Side-chain swaps in a minibinder against a Shewanella CesT family protein

The target was a Shewanella protein of the Tir chaperone (CesT) family.

Target sequence: MDVSLKINSILQNFGDSIGLTDLALKDNSVSLSFDDKLVVRIIYQAENELLIFEAQITECANLDDAILRSLLAFNYHWSEHRLVFGLNLEEQQLCLYQHIDVETLDLAQFETILAEQVAQAERWAELLNIEDLEPEAELERHHLTNISGIKV

Starting binder sequence: MSFEELMENPDFAAAFFYLLFFWEKLYEILEESDDDDEEIEEMLKQVKKLLKEAIKLMKEAKKGDSEDFEEKMRKVLKKAEKIEKKLKQ

In silico complex, binder last:
Amino acid sequence: MDVSLKINSILQNFGDSIGLTDLALKDNSVSLSFDDKLVVRIIYQAENELLIFEAQITECANLDDAILRSLLAFNYHWSEHRLVFGLNLEEQQLCLYQHIDVETLDLAQFETILAEQVAQAERWAELLNIEDLEPEAELERHHLTNISGIKV
Amino acid sequence: MSFEELMENPDFAAAFFYLLFFWEKLYEILEESDDDDEEIEEMLKQVKKLLKEAIKLMKEAKKGDSEDFEEKMRKVLKKAEKIEKKLKQ
């Protein structure tokens, strides 16, 4: 199966399960919005056949040197984990990244990784943003999620 | 490294990192535990408050007295140590 066709099949099946038709890569990426608060971009990197998850955490302006040093230390000690912090300077966002090989990917694994990405990104965004107005929802599933602020 | 070692000779980036690491560890425990682990949930709320206080202290330190900052940060770390000991009992 063509790798892009496989990814779009997974995306379509996922989209169907959440009521979003025609979810697919456009220019090798697609963006999902969760509760109008969290943006996750899913990027197909063709040269390495990787699917990359990028979750926006907070604006770069919210970060000072001590926080940045701690995040780098976190990356060093958690380098065996899938999740790595990085700065997306085009978007001026601190982002949380992970990737997976498309060769072994299926829908169940995609859903697990995405749920993990969302849960982690929500916890970090709640911590690092200046105002914390999020309800205590760390253990509950979001309902009425607008996954498509960017057409998810 | 431990909260006790950090309290004796605090490196502020290391202190904040260790709080972050502990907070993530509590989430891992909660995700692997049975339903409705209220004790871990309370610990998470307490550690989150400590993290927010540490962030505030670091921002104030850019403007202010580093001696006052050290004492306040040690108080944060001491509270974190108490939570960690309770977890391990």
């Amino acid at each position: 199966m063509d790798v892009s066709l496989k990814i779009n099949s997974i995306l379509q099946n996922f989209g169907d399960s959440i009521g979003l038709t025609d979810l697919a890569l456009k220019d090798n990426s697609v963006s999902l919005s969760f509760d109008d608060k969290l943006v996750v971009r899913i990027i197909y990197q063709a040269e390495n056949e990787l699917l990359i998850f990028e979750a926006q955490i907070t604006e770069c302006a919210n970060l000072d040197d001590a926080i940045l040093r701690s995040l780098l230390a976190f990356n060093y000690h958690w380098s065996e984990h899938r999740l790595v912090f990085g700065l997306n300077l085009e978007e001026q966002q601190l982002c949380l990244y992970q990737h997976i090989d498309v060769e072994t990917l299926d829908l169940a694994q995609f859903e697990t990784i995405l749920a993990e990405q969302v849960a982690q990104a929500e916890r970090w965004a709640e911590l690092l943003n200046i105002e914390d107005l999020e309800p205590e929802a760390e253990l509950e599933r979001h309902h009425l999620t607008n996954i498509s602020g960017i057409k998810v | 490294m431990s909260f006790e070692e950090l309290m004796e000779n605090p490196d502020f980036a290391a202190a904040f990192f260790y709080l972050l690491f502990f907070w993530e560890k509590l989430y891992e425990i909660l995700e692997e535990s049975d339903d409705d682990d209220e004790e871990i949930e309370e610990m998470l709320k307490q550690v989150k408050k400590l993290l927010k206080e540490a962030i505030k202290l670091m921002k104030e330190a850019k403007k202010g007295d580093s001696e006052d900052f050290e004492e306040k940060m040690r108080k944060v770390l001491k509270k974190a140590e108490k939570i960690e000991k309770k977890l391990k009992q």

All structures and effects on binding described here were computed, and none was measured in a laboratory.

Against the starting sequence, the A13→P variant was predicted to win on affinity. In the binder's second helix, A13 had rested against target R69 and made a backbone hydrogen bond to target S70. Proline kept both and also reached target A66. Binder F12 and M58 gained packing around target I67, while binder K52 lost its hydrogen bonds and I55 left target L127. The compact, rigid ring may have seated this end of the helix more snugly. This variant became the parent sequence for the next swap.

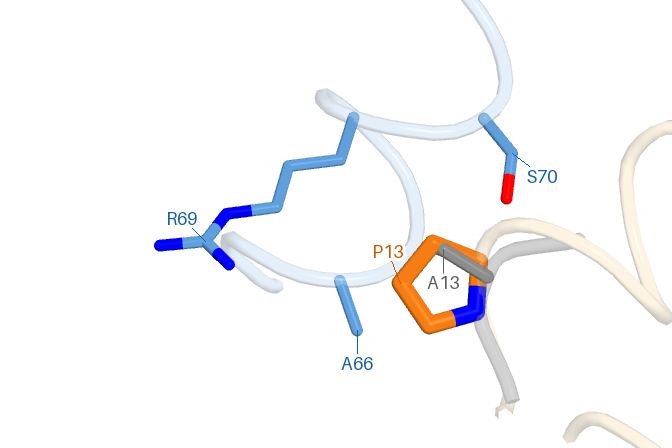
A13→P beside target A66, R69 and S70, with the old side chain in gray, the new one in orange and target residues in blue. These views use one predicted model apiece and draw its polar contacts as dashes; the text follows the consensus of the predictions, so the two can differ.

Under the W23→D variant, interaction with the target was predicted to be strongly disfavoured. W23, in the binder's second helix, had lain against target R123, W124 and L127. With aspartate there, the binder could not be placed reliably. A small acid probably could not replace the broad indole surface, even with an arginine nearby.

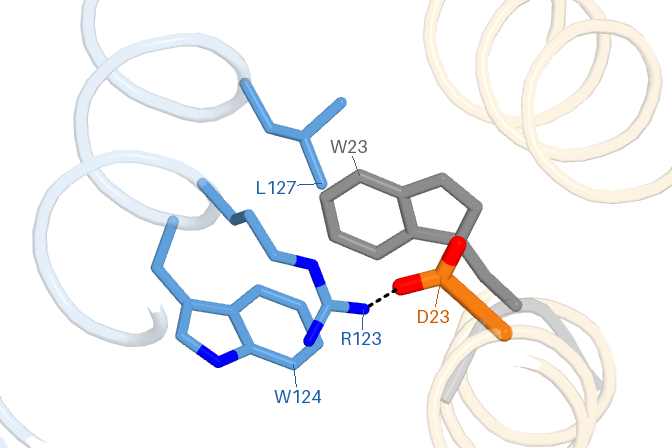
W23→D with target R123, W124 and L127.

F12→W was a probable impairment to modelled binding. Binder F12, in the second helix, had touched target A66 and I67, whereas tryptophan found no lasting contact. Other contacts shifted too, with binder F21 leaving target H77 and binder M58 leaving target D64. The larger ring apparently fitted this patch less well, and phenylalanine was retained.

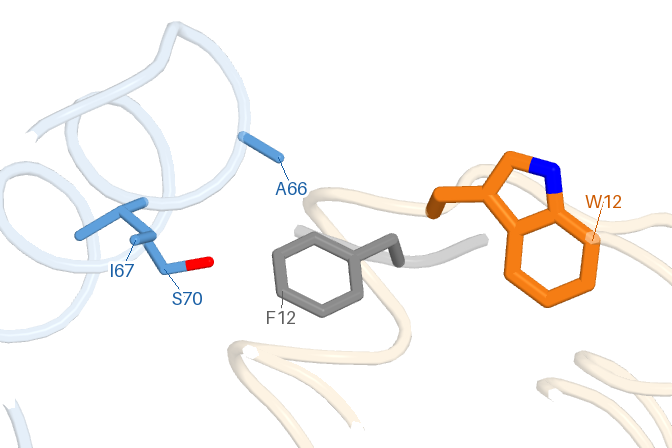
F12→W with target A66, I67 and S70.

With W23→E in place, predicted binding fell steeply. The tryptophan's packing against target R123, W124 and L127 gave way to a complex of uncertain geometry. Glutamate reaches farther than aspartate, yet both fared badly, which suggested that this site needed a large nonpolar face more than a charge partner for the arginine.

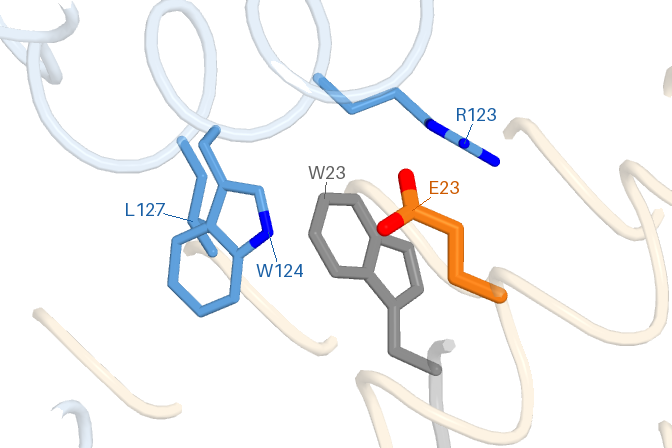
W23→E with target R123, W124 and L127.

The K48→S variant was expected to bind far more loosely than the parent sequence. K48, in the binder's third helix, had leaned on target E126 and formed a salt bridge with it. The serine variant yielded no dependable bound arrangement, so the contacts could not show whether the missing bridge was the cause. Lysine stayed.

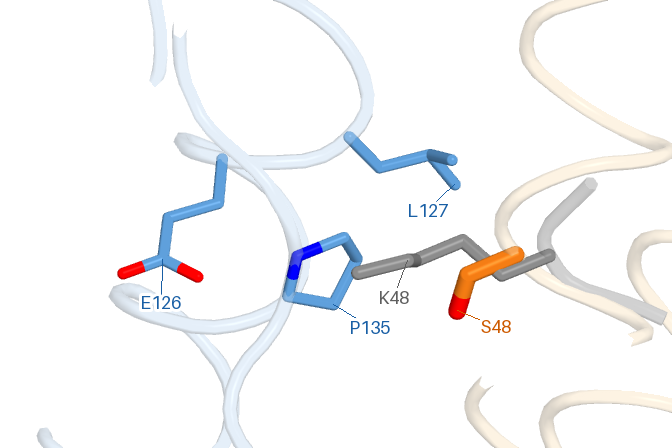
K48→S with target E126, L127 and P135.

Against the parent sequence, the F21→L variant roughly tied on predicted affinity. In the binder's second helix, F21 had touched target F74 and H77, and leucine held only F74. The hydrogen bond from binder E24 to target Q120 also disappeared, while binder K52 gained one to the backbone of target E126. A smaller hydrophobic group seemed adequate here, but the swap was not kept.

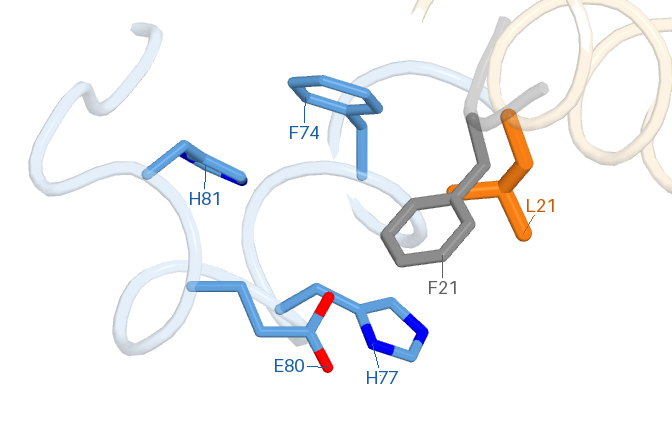
F21→L with target F74, H77, E80 and H81.

Under the L20→N variant, the computed interaction was heavily disfavoured. Binder L20, in the second helix, had sat against target W124, and asparagine left the binder without a trustworthy placement. An amide is costly to remove from water unless it finds hydrogen-bond partners, which probably made it a poor substitute against the tryptophan ring.

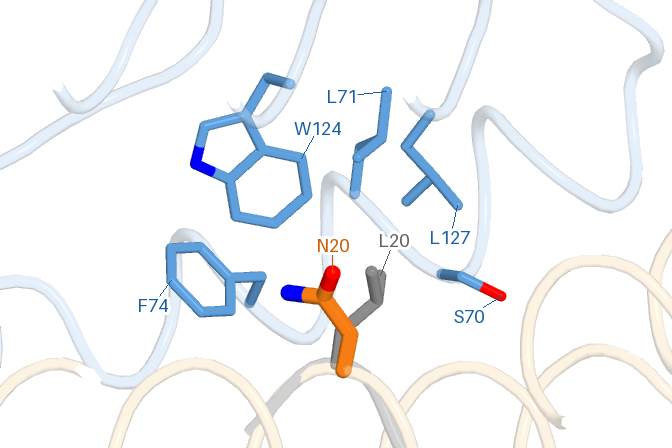
L20→N, laid onto the parent's pose, with target S70, L71, F74, W124 and L127.

Y27→L was predicted to impair binding. The ring of Y27, farther along the binder's second helix, had lain against target R123. No reliable complex emerged for leucine, so its contacts were unknown. A flat aromatic ring may suit an arginine side chain better than a branched aliphatic group does.

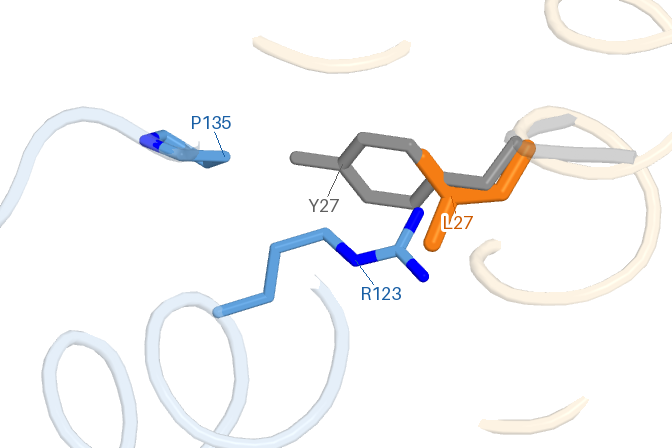
Y27→L, laid onto the parent's pose, with target R123 and P135.

With F21→Y in place, predicted binding stayed about level. Tyrosine gave up the phenylalanine's packing against target F74 and H77 and instead formed a hydrogen bond to target E80. The polar gain may have offset the nonpolar loss at this tolerant position. The parent sequence still carried only A13→P.

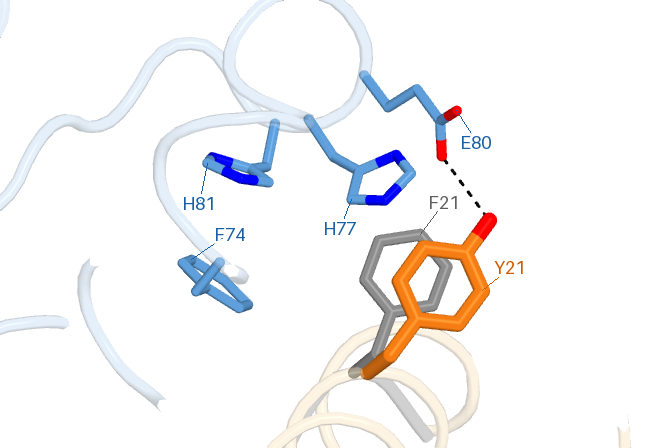
F21→Y with target F74, H77, E80 and H81.

The E24→Q variant was expected to bind far more tightly than the parent sequence. Binder E24, in the second helix, had touched target F74 and hydrogen-bonded to target Q120. Glutamine stayed against F74 but bonded to target R123. Binder F21 also reached target H81, and binder Y27 gained a hydrogen bond to target E116, although binder E31 now lay near that same acid. A neutral amide is cheaper to bury beside an aromatic ring than a carboxylate, which may explain the gain. The swap joined A13→P in the parent sequence.

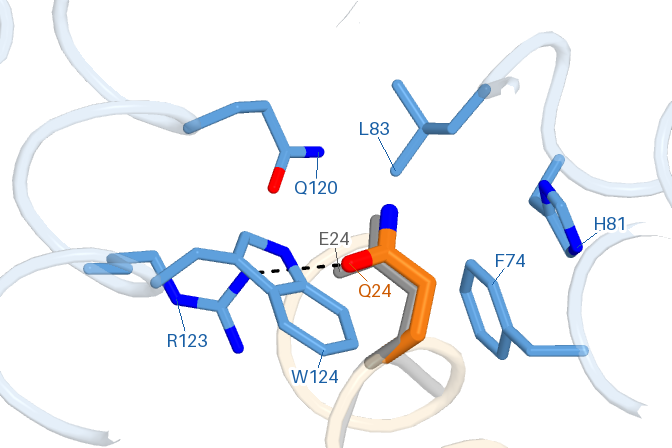
E24→Q with target F74, H81, L83, Q120, R123 and W124.

F12→Y came out as a probable severe impairment to computed binding. Tyrosine lost the phenylalanine's hold on target A66 and I67 and found no stable replacement. Binder P13 also slipped from target A66, and binder Y27 lost its bond to target E116. Since tryptophan had fared poorly too, this patch seemed to disfavour rings larger or more polar than phenyl.

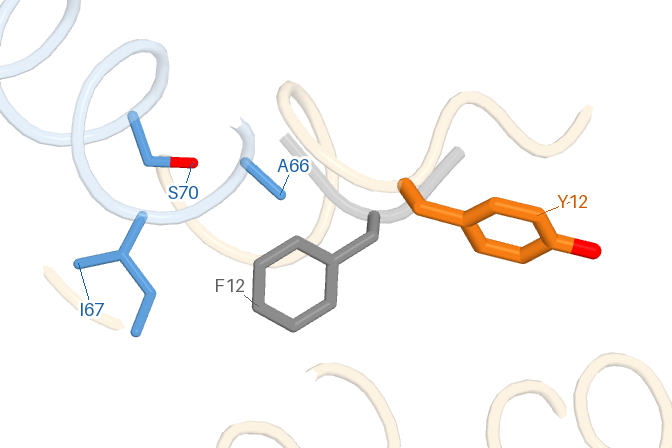
F12→Y with target A66, I67 and S70.

With E31→A in place, modelled binding hardly moved. E31, in the binder's second helix, had sat near the like charge of target E116, and alanine made no persistent contact. Removing the apparent repulsion brought no clear benefit, perhaps because water already screened it. The swap was not carried forward.

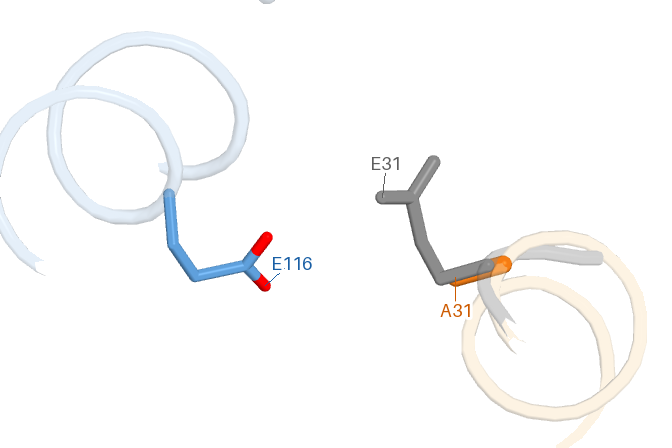
E31→A with target E116.

Against the parent sequence, the L20→I variant lost heavily on predicted affinity. Isoleucine kept the leucine's contact with target W124 and added target F74. Elsewhere, binder Q24 switched its hydrogen bond from target R123 to Q120, binder E31 gained a salt bridge to R123, and binder F16 and F21 lost target I67 and H81, respectively. Branching next to the backbone may have disturbed the helix's fit, though these exchanges did not clearly explain so large a loss.

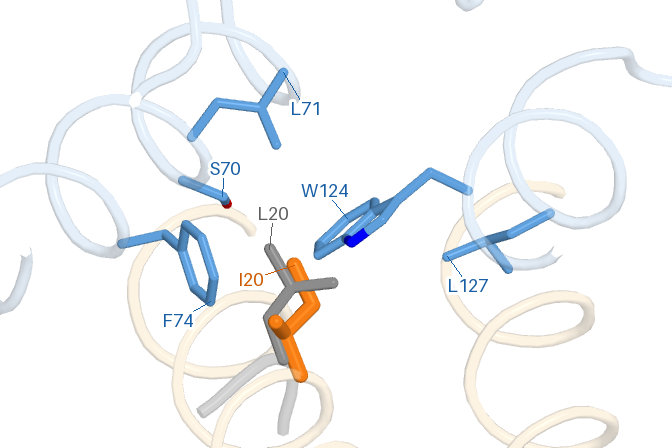
L20→I with target S70, L71, F74, W124 and L127.

Under the L51→K variant, interaction was predicted to be sharply disfavoured. L51, in the binder's third helix, had nestled against target L127. Lysine still touched that residue and added a hydrogen bond to its backbone, but binder Q24 and Y27 lost their bonds to target R123 and E116. Placing a charge at a nonpolar contact probably cost more than the new bond returned.

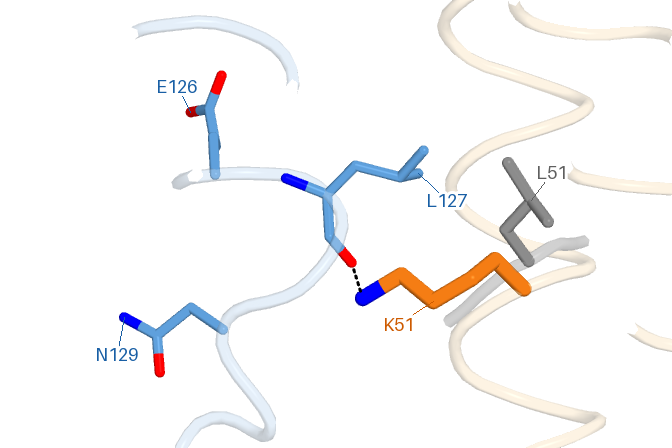
L51→K with target E126, L127 and N129.

K48→A was a probable wash for predicted binding. Alanine surrendered the lysine's packing and salt bridge with target E126 and only grazed target L127. The bridge therefore looked dispensable, at least in this parent. Serine had been tried before E24→Q was adopted and also favours helices less than alanine, and either difference might account for its much poorer result.

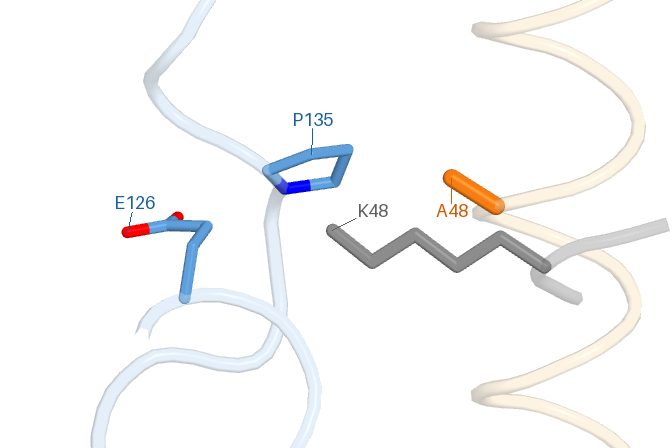
K48→A with target E126 and P135.

With K48→L in place, computed binding again stayed about level. Leucine lay against target E126 and L127 without a salt bridge, while binder K52 lost its contacts with both. Like lysine and alanine, leucine sits comfortably in a helix, which may have mattered more here than charge. The parent sequence was left unchanged.

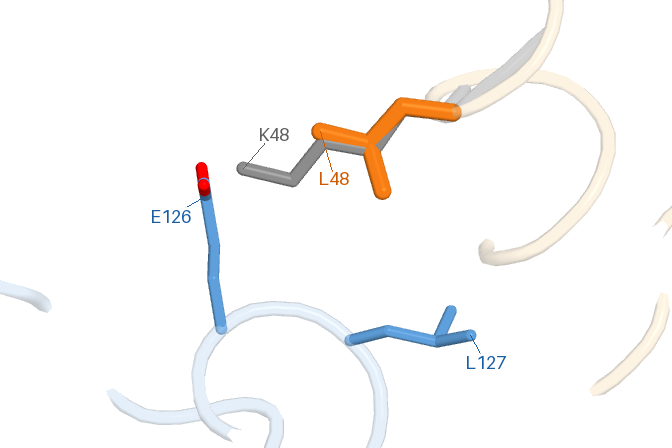
K48→L with target E126 and L127.

The best design overall carried A13→P and E24→Q. It was predicted to bind far better than the starting binder, and its interface was modelled with confidence.

Final binder sequence: MSFEELMENPDFPAAFFYLLFFWQKLYEILEESDDDDEEIEEMLKQVKKLLKEAIKLMKEAKKGDSEDFEEKMRKVLKKAEKIEKKLKQ

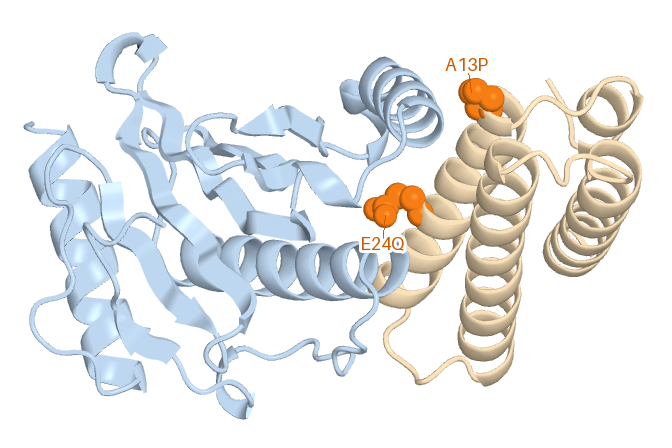
The whole final complex, with the target in pale blue, the binder in pale orange and the side chains from A13→P and E24→Q as orange spheres.

For this target, the predictions favoured a largely nonpolar face along the binder's second helix. At one end, phenylalanine at 12 and proline at 13 covered the patch around target A66. Binder F16 and F17, which were never varied, continued that face across target I67, S70, A73, F74 and H77. Farther along, the preferred residues were leucine at 20 against target W124, tryptophan at 23 across target R123, W124 and L127, neutral glutamine at 24 beside target F74 and R123, and tyrosine at 27 against R123. In the third helix, leucine at 51 suited target L127.

The predictions allowed more freedom at binder position 21, which accepted leucine or tyrosine, at 31, which accepted alanine, and at 48, which accepted alanine or leucine. They argued against acids at 23 and 24, tryptophan or tyrosine at 12, asparagine or even isoleucine at 20, leucine at 27, lysine at 51 and, in the one parent where it was tried, serine at 48.